# Side-chain swaps in a nanobody against a parvovirus VP1-like protein

The target was a parvovirus coat protein VP1-like protein from Bacillales, possibly a single domain of it, and the binder was a 123-residue nanobody. All structures and outcomes described here were computed, and none was measured in the laboratory.

Target sequence: MQRRRRAGKGLCYPGYNWCGPGCSGPWGPTNQVDSCCKKHDDCYKRFGPTKQCDEMLLNCLQSQINPRTKMGRDARLFYNVMRLRYDLR

Starting nanobody: QVQLQESGGGLVQAGGSLRLSCTTSGRTSRIHMISWFRQAPGEEREFVGAISRIAGNTDYADSVKGRFTISRDNAKNTFYLQMNSLKTEDTAVYYCAATTYFFGSRRPRYDYWGQGTQVTVSS

Here is the predicted structure of the unmutated complex.
Amino acid sequence: MQRRRRAGKGLCYPGYNWCGPGCSGPWGPTNQVDSCCKKHDDCYKRFGPTKQCDEMLLNCLQSQINPRTKMGRDARLFYNVMRLRYDLR
Amino acid sequence: QVQLQESGGGLVQAGGSLRLSCTTSGRTSRIHMISWFRQAPGEEREFVGAISRIAGNTDYADSVKGRFTISRDNAKNTFYLQMNSLKTEDTAVYYCAATTYFFGSRRPRYDYWGQGTQVTVSS
């Protein structure tokens, strides 16, 4: 039996419902990059934290990178975060 | 690979203020969120608040909203818990904890914990 009254809460990256530490809805994704994060969360739920799930996220984010839009710059940031973790696995 | 050390605890009168520090070292670029917890004797550990490393956004337990503020100093690899309008109920050992996961966790996991610092609020 775990002795826990309150667990920590996740913090979604501003503007997102699925991207961020512990960030997992419940609302629908706010944009295409948020959809990438949701698909990744769903993959983890079904298959666990596999490299295949992480690779799917990297591919999804890479297609959204765009320096001209906030969403595209966020995609680059999130790609770099996952890439660093993925390369260490 | 990441070490956390709390400091700044002590004895303070009710209504007073205190600032705790959580100094991080090691592979600190892997930290994505720092959370503060507290534990009073005989009670379970309680979430106090959290800050994301990348965005700097925060969240707080209802019991401390408006009184506590979490911030960070990138140059010092240090996170702060500013505690104002302290009450005797705030007496506890305060811990900082870090997660290194940015994606895929519905509830954050805290891989690294500090040793804790005692805060005692006297009436």

Residues are numbered sequentially along each chain, without an antibody numbering scheme.

In the starting model, the nanobody's third binding loop, CDR3, laid Phe102 and Phe103 against a hydrophobic surface around target Phe78 and Val81. Beside them, binder Tyr101 rested on target Arg85, and the backbone of binder Gly104 hydrogen-bonded to target Asp41. Met33 of CDR1 and several CDR2 residues covered the target loop around Leu11. Each variant was built on the baseline, meaning the best design so far, and compared with it.

## 1. R107E

The verdict on R107E was that it stabilized the predicted complex. In CDR3, Arg107 had only grazed target Ala7, whereas Glu107 formed a salt bridge with target Arg6. This end of the target is rich in arginine, so an acidic side chain probably suited it better than another positive charge. The swap entered the baseline.

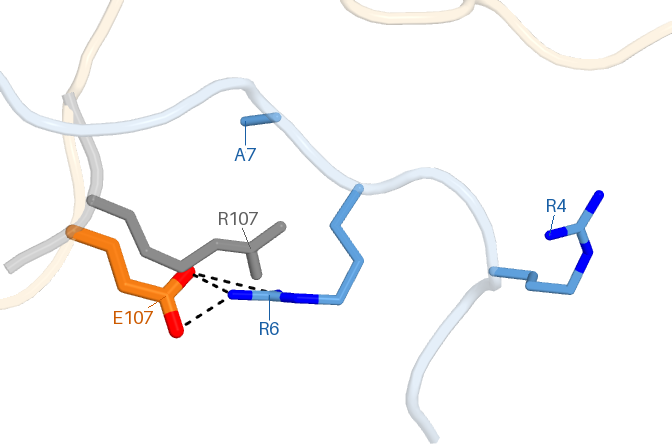
R107E is shown near target Arg4, Arg6 and Ala7, with the old side chain in gray, the new one in orange and target residues in blue. Each close-up shows one of several predicted models, with close polar atoms joined by dashes; a bond that most other predictions lack is treated as absent in the text.

## 2. S52M + R106K

The bottom line on S52M + R106K was greatly improved predicted binding. In CDR2, Ser52 had scarcely reached target Leu11, while Met52 lay against target Leu11, Cys12, Tyr13 and Pro21. In CDR3, Lys106 kept the backbone hydrogen bond to target Ser24 and sat against target Lys45 despite their like charges. Methionine plausibly filled a hydrophobic space, but this variant alone could not divide the credit. Both swaps were carried forward.

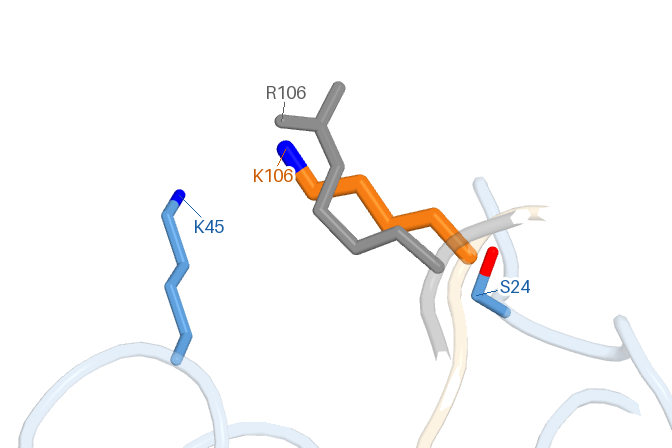
R106K is shown with target Ser24 and Lys45.

## 3. Y101D + P108A

Carrying Y101D + P108A, the binder was predicted to attach less firmly. Binder Asp101 made a salt bridge with target Arg85 in place of the tyrosine's packing. Binder Pro108 had touched target Lys9, Gly10 and Gly22, whereas Ala108 met target Pro21 and formed a backbone hydrogen bond with target Gly8. The new polar contacts apparently did not repay the loss of the two rings, and neither swap was kept.

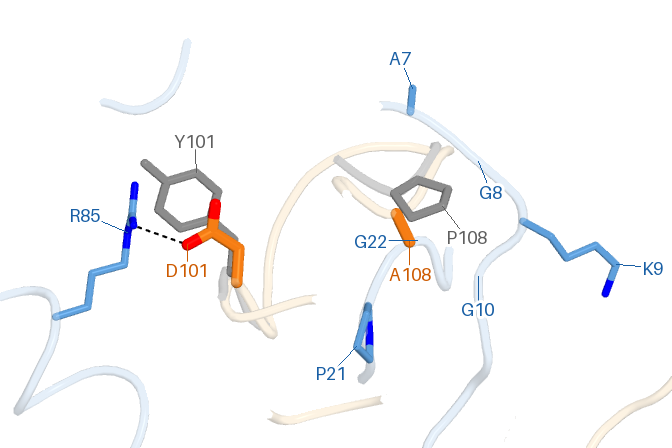
Y101D and P108A are shown with target residues including Gly8, Lys9, Pro21 and Arg85.

## 4. S105N

The thing to know about S105N is that it left the modelled interaction about the same. Ser105 in CDR3 had brushed target Gly22, Cys23, Ser24 and Asp41, and Asn105 made similarly faint contact with target Ser24, Asp41 and Tyr44. Neither small polar side chain seemed to grip this surface, and the baseline kept serine.

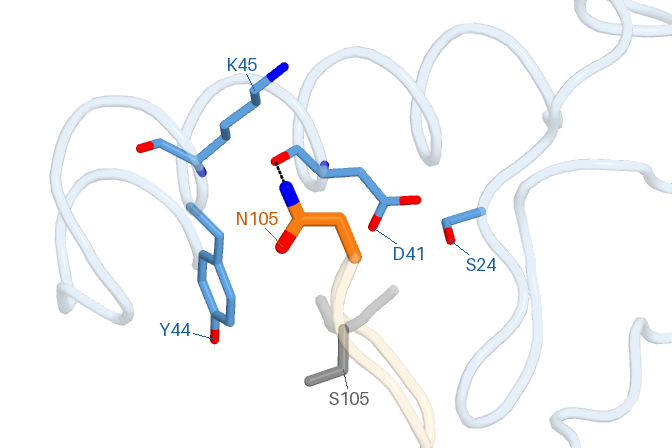
S105N is shown with target Ser24, Asp41, Tyr44 and Lys45.

## 5. Y110V

For Y110V, the computed verdict was strongly destabilizing. Tyr110 in CDR3 had made only light contact with target Gly8 and Lys9, and Val110 made no lasting contact at all. The nanobody also shifted on the target, and binder Gly104 lost its hydrogen bond to target Asp41. The tyrosine may therefore have helped to hold CDR3 in shape. It stayed in the baseline.

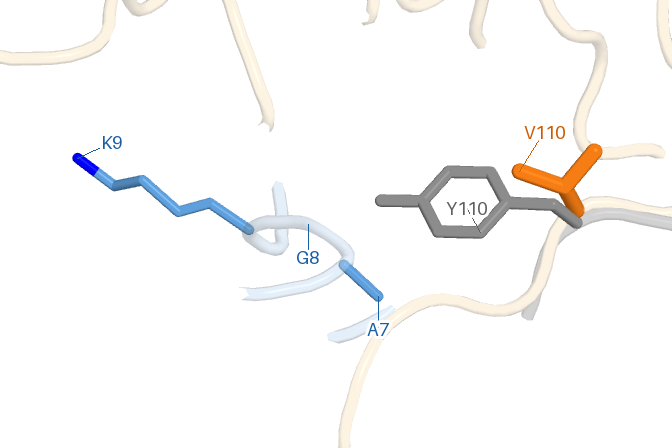
Y110V is shown with target Ala7, Gly8 and Lys9.

## 6. H32V + N57L

H32V + N57L came down to poorer predicted binding. In CDR1, His32 had leaned on target Val81, while Val32 met target Pro21. In CDR2, Asn57 had hydrogen-bonded to the backbone of target Cys12 and touched target Pro14. Leu57, whose side chain cannot make such a bond, lay against target Leu11 instead. Either swap could have caused the decline, and both were dropped.

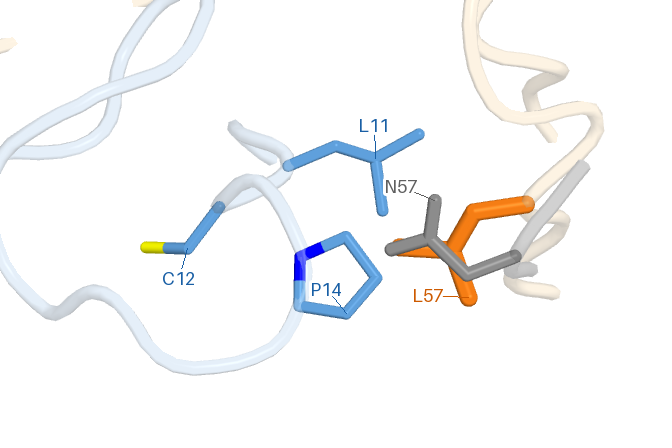
N57L is shown with target Leu11, Cys12 and Pro14.

## 7. M33Q

With M33Q, the binder was expected to hold the target less firmly. Met33 in CDR1 had spanned target Leu11 and Pro21. Gln33 kept the Leu11 contact and hydrogen-bonded to the backbone of target Lys9, but lost Pro21. A polar amide was probably a poorer match for these nonpolar residues, even with the added bond. Methionine was retained.

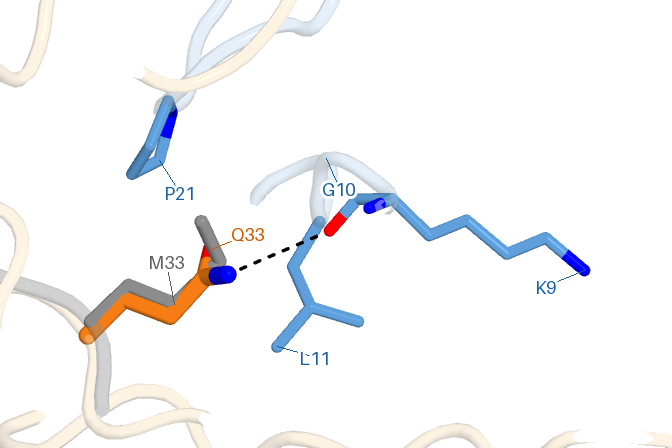
M33Q is shown with target Lys9, Gly10, Leu11 and Pro21.

## 8. G104P

The main point about G104P is that it greatly weakened the predicted interaction. Gly104 in CDR3 had bonded through its backbone to target Asp41, whereas Pro104 only skimmed target Gly22 and Tyr44. Proline has no backbone amide hydrogen and restricts how a loop can bend, and either property could explain the loss. Glycine stayed.

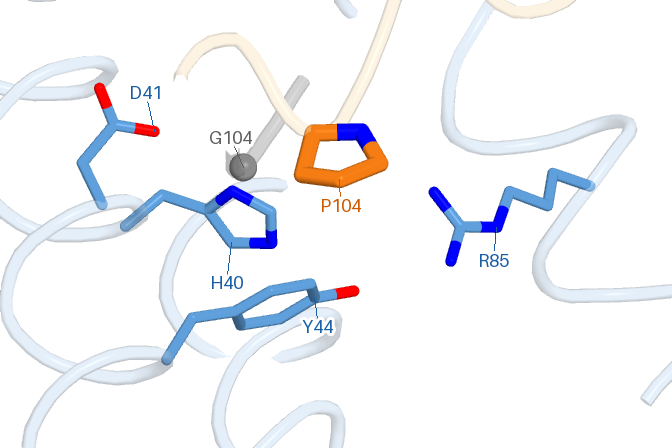
G104P is shown with target His40, Asp41, Tyr44 and Arg85.

## 9. S105F

S105F was judged stabilizing for the modelled complex. Where binder Ser105 had made only glancing contacts, Phe105 settled against target Tyr44 and Pro49. Aromatic rings pair well with tyrosine and proline, and the larger side chain probably reached a surface that serine and asparagine could not cover. The swap joined R107E, S52M and R106K in the baseline.

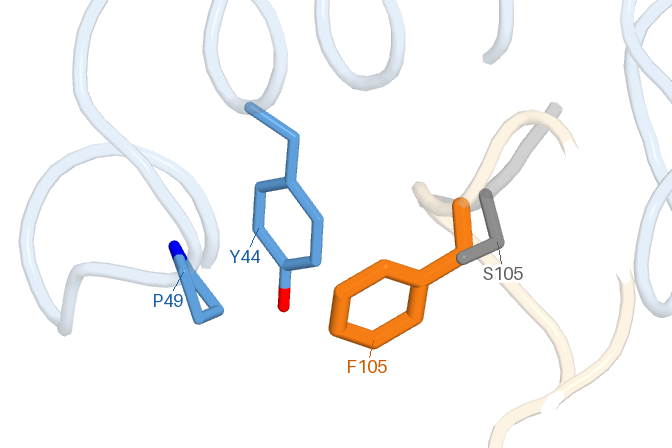
S105F is shown with target Tyr44 and Pro49.

## 10. F105S + Y110E

The upshot of F105S + Y110E was far poorer predicted binding. The swaps removed the binder rings that had covered target Tyr44 and Pro49 and brushed target Lys9. The nanobody could no longer be placed reliably, so no new contacts could be read. Because the previous baseline had docked with Ser105, Glu110 was the likelier cause of that uncertainty. Neither swap was kept.

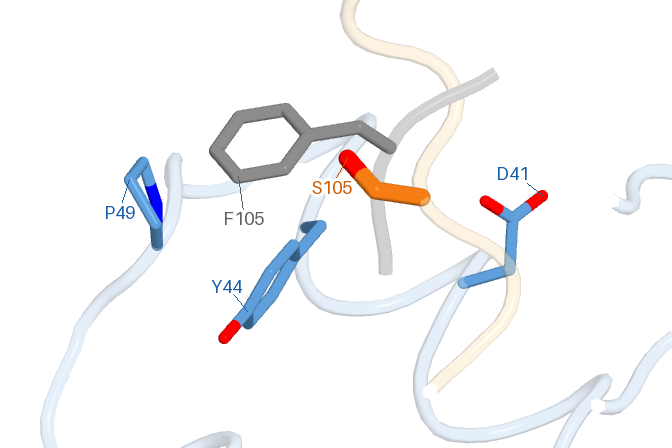
F105S is shown with target Asp41, Tyr44 and Pro49.

## 11. F102V + K106D

Carrying F102V + K106D, the binder was predicted to attach much less firmly. Binder Phe102 had nestled among target Tyr13, Gly20, Pro21, Phe78 and Val81, linking loop and helix. Val102 reached only the target's helical Val81, Met82 and Arg85. At binder position 106, aspartate exchanged the contacts with target Ser24 for a backbone bond to target Gly22. Losing the ring was a plausible cost, though the effects were not separated. Both swaps were dropped.

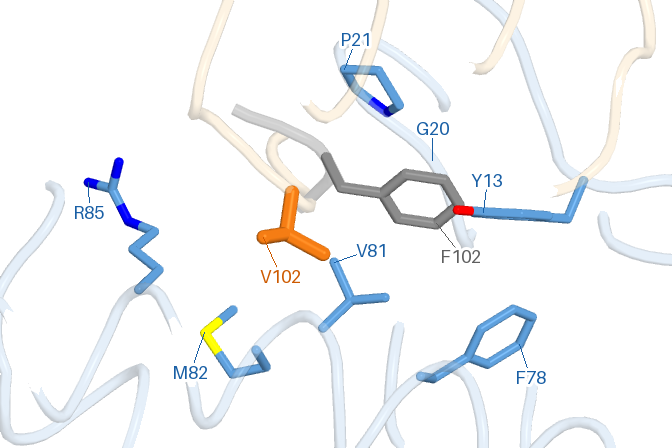
F102V is shown with target residues including Tyr13, Pro21, Phe78, Val81 and Met82.

## 12. F102Y + F105R

What matters about F102Y + F105R is that it sharply weakened the computed interaction. Binder Tyr102 kept most of the phenylalanine's neighbours but lost target Tyr13. Binder Arg105 gave up target Tyr44 and Pro49 for faint contacts around target Ser24 and Asp41. A hydroxyl in a nonpolar site, the missing ring at 105, or both may have been responsible. The baseline was unchanged.

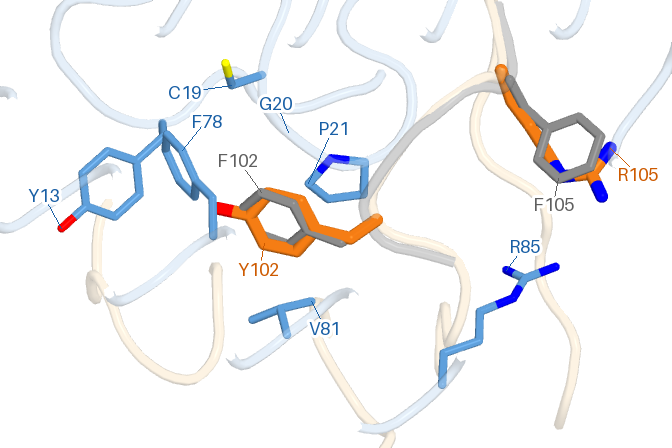
F102Y and F105R are shown with target residues including Tyr13, Pro21, Phe78 and Val81.

## 13. P108H

The predicted verdict on P108H was strongly destabilizing. Pro108 in CDR3 had fitted against target Lys9, Gly10 and Gly22, while His108 only brushed target Arg5, Arg6, Lys9 and Gly10. Hydrogen bonds from binder Tyr101 to target Arg85 and from binder Lys106 to target Ser24 also disappeared. The compact, rigid proline may have positioned the surrounding loop, and it was retained.

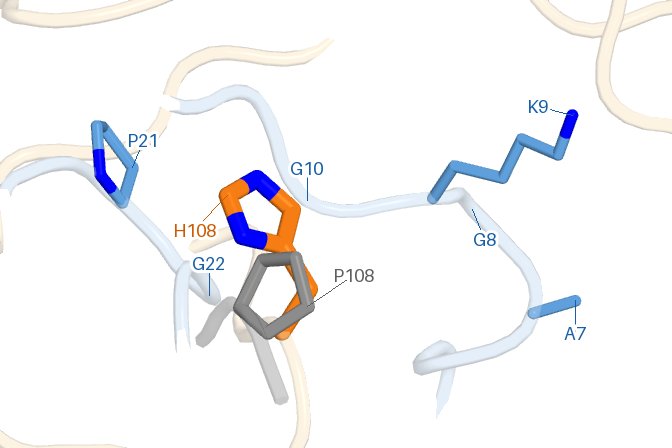
P108H is shown with target residues including Lys9, Gly10, Pro21 and Gly22.

## 14. F102N

The bottom line on F102N was much poorer modelled binding. Of the pocket that had surrounded binder Phe102, Asn102 contacted only target Pro21. Nearby CDR3 residues also lost their hydrogen bonds to target Arg85, Asp41 and Ser24. This swap isolated position 102 and suggested that its ring anchored much of the loop. Phenylalanine stayed.

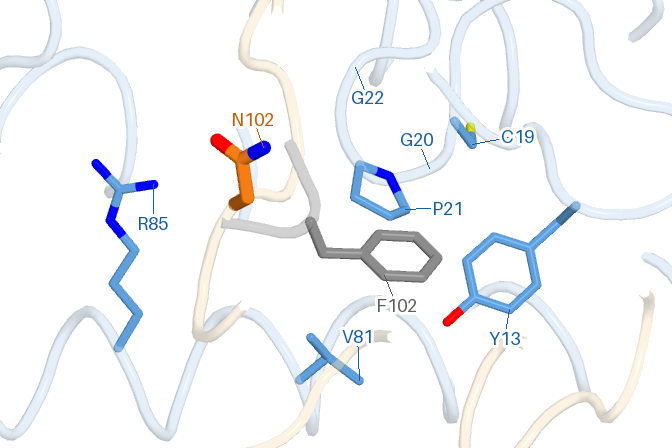
F102N is shown with target residues including Tyr13, Gly20, Pro21 and Val81.

## 15. M33Y + Y101M

With M33Y + Y101M, the binder was expected to attach far less firmly. Binder Tyr33 still met target Leu11 and Pro21, but binder Met101 lay on Pro21, away from the tyrosine's partner, target Arg85. The nanobody moved, breaking the bond between binder Asn57 and target Cys12. Extra bulk at 33 or the lost hold on Arg85 could have displaced it. Neither swap was carried forward.

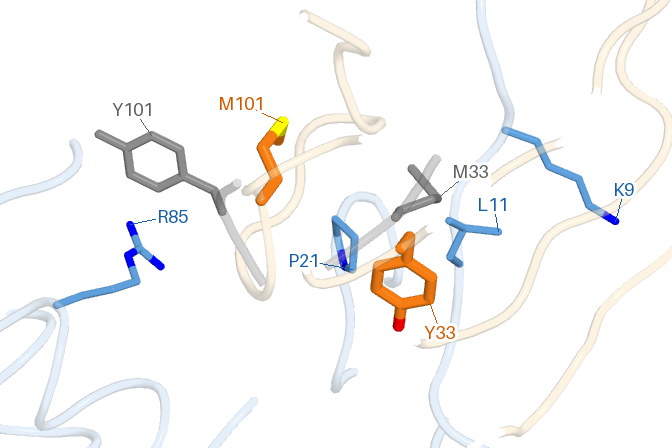
M33Y and Y101M are shown with target Lys9, Leu11, Pro21 and Arg85.

## 16. Y110A

The thing to note about Y110A is that it weakened the predicted interaction. Binder Tyr110 had only grazed target Lys9, and Ala110 had no consistent partner. So small a change in contacts did not explain the result, although it fitted a role for tyrosine in supporting the loop. The baseline kept Tyr110.

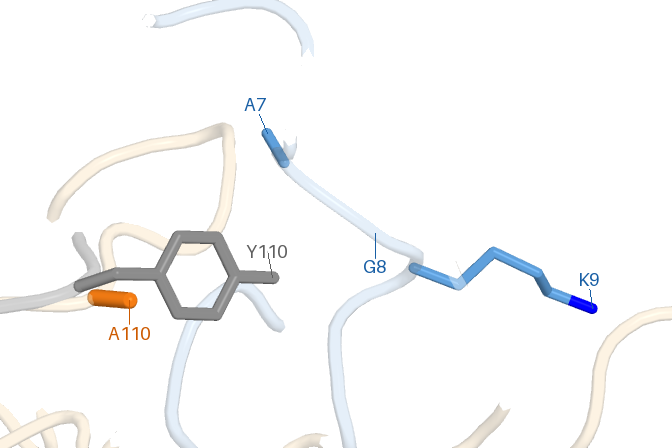
Y110A is shown with target Ala7, Gly8 and Lys9.

## 17. M33E + I54V

M33E + I54V was computed to be strongly destabilizing. Binder Glu33 touched target Leu11 and Pro21 as methionine had, but put a charge against those nonpolar side chains. In CDR2, shortening Ile54 to valine removed the contact with target Leu77. Both changes could have hurt, and neither was kept.

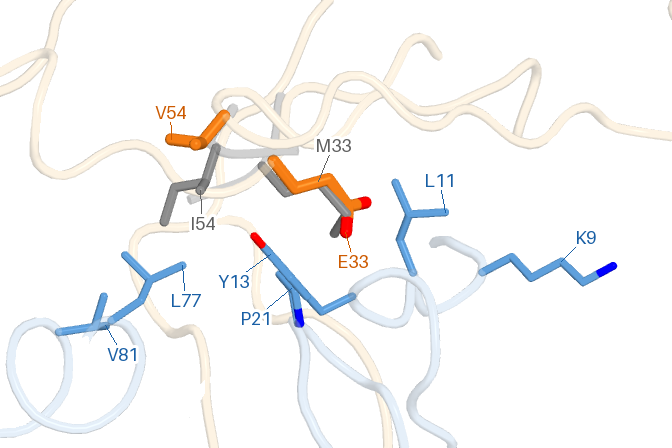
M33E and I54V are shown with target residues including Leu11, Tyr13, Pro21 and Leu77.

## 18. K106R

The upshot of K106R was essentially unaffected predicted binding. Binder Arg106 preserved lysine's contacts with target Ser24 and added a salt bridge to target Asp42, but it also lay near the positive target Lys45, so the effects may have cancelled. Since this swap undid half of variant 2, it suggested that S52M had supplied most of that gain. Lysine remained in the baseline.

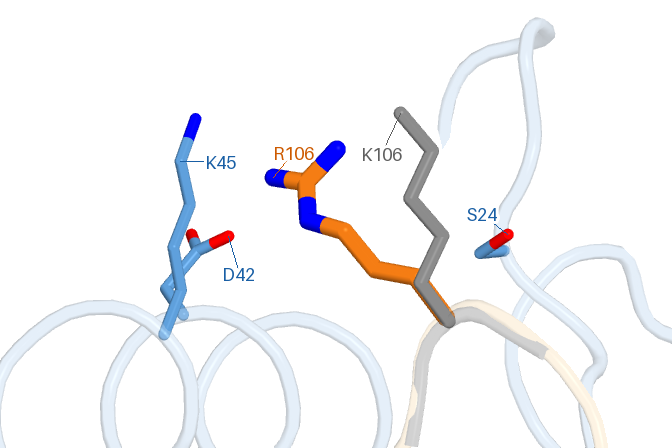
K106R is shown with target Ser24, Asp42 and Lys45.

## 19. S29T + Y101N

Carrying S29T + Y101N, the binder was predicted to hold on less firmly. In CDR1, Ser29 had lightly touched target Leu84, and Thr29 made no lasting contact. Binder Tyr101 had both rested against and hydrogen-bonded to target Arg85, whereas Asn101 merely skimmed that residue and target Pro21. Position 101 lost more contact, but its effect was not isolated. Both swaps were dropped.

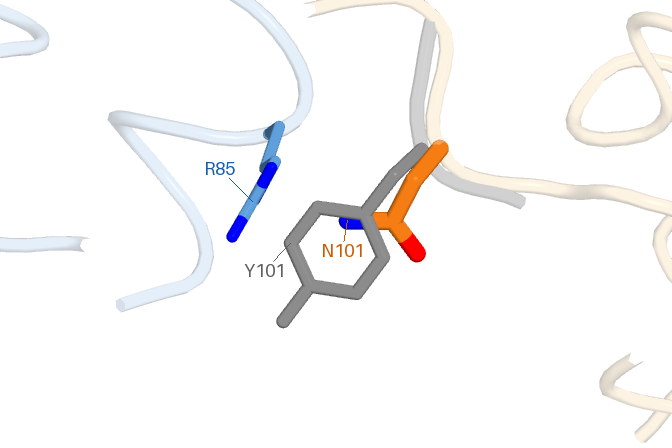
Y101N is shown with target Arg85.

## The best design and what the target favors

The best design was variant 9, carrying S52M + S105F + R106K + R107E. Its predicted binding was far better than that of the start, and its interface was modelled with confidence.

Final nanobody: QVQLQESGGGLVQAGGSLRLSCTTSGRTSRIHMISWFRQAPGEEREFVGAIMRIAGNTDYADSVKGRFTISRDNAKNTFYLQMNSLKTEDTAVYYCAATTYFFGFKEPRYDYWGQGTQVTVSS

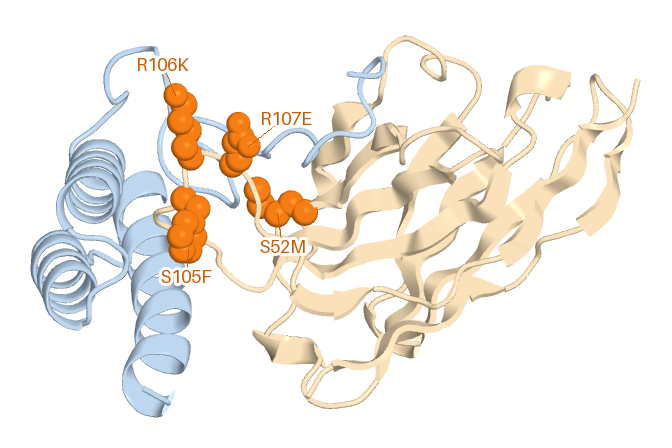
The whole final complex is shown with the target in pale blue, the binder in pale orange and the side chains that differ from the start as orange spheres.

The predictions favored an aromatic core in CDR3. Binder Phe102 sat between the target's loop and helix, and binder Phe105 covered target Tyr44 and Pro49. Binder Phe103 lay against the target's helices, although it was never varied. Around the core, the models favored flexible, nonpolar methionines at binder positions 33 and 52, facing target Leu11 and its neighbours. They also favored tyrosine at binder position 101 against target Arg85, and glutamate at binder position 107 near the target's arginine-rich end. Binder position 106 accepted lysine or arginine.

The predictions also favored keeping binder Gly104, Pro108 and Tyr110, probably because they shaped CDR3. They disfavored small or polar replacements for binder Phe102, a polar side chain in place of binder Met33, and proline at binder position 104. In several variants, a new hydrogen bond or salt bridge did not make up for lost packing, so the models favored adding contacts where the existing side chain had been doing little.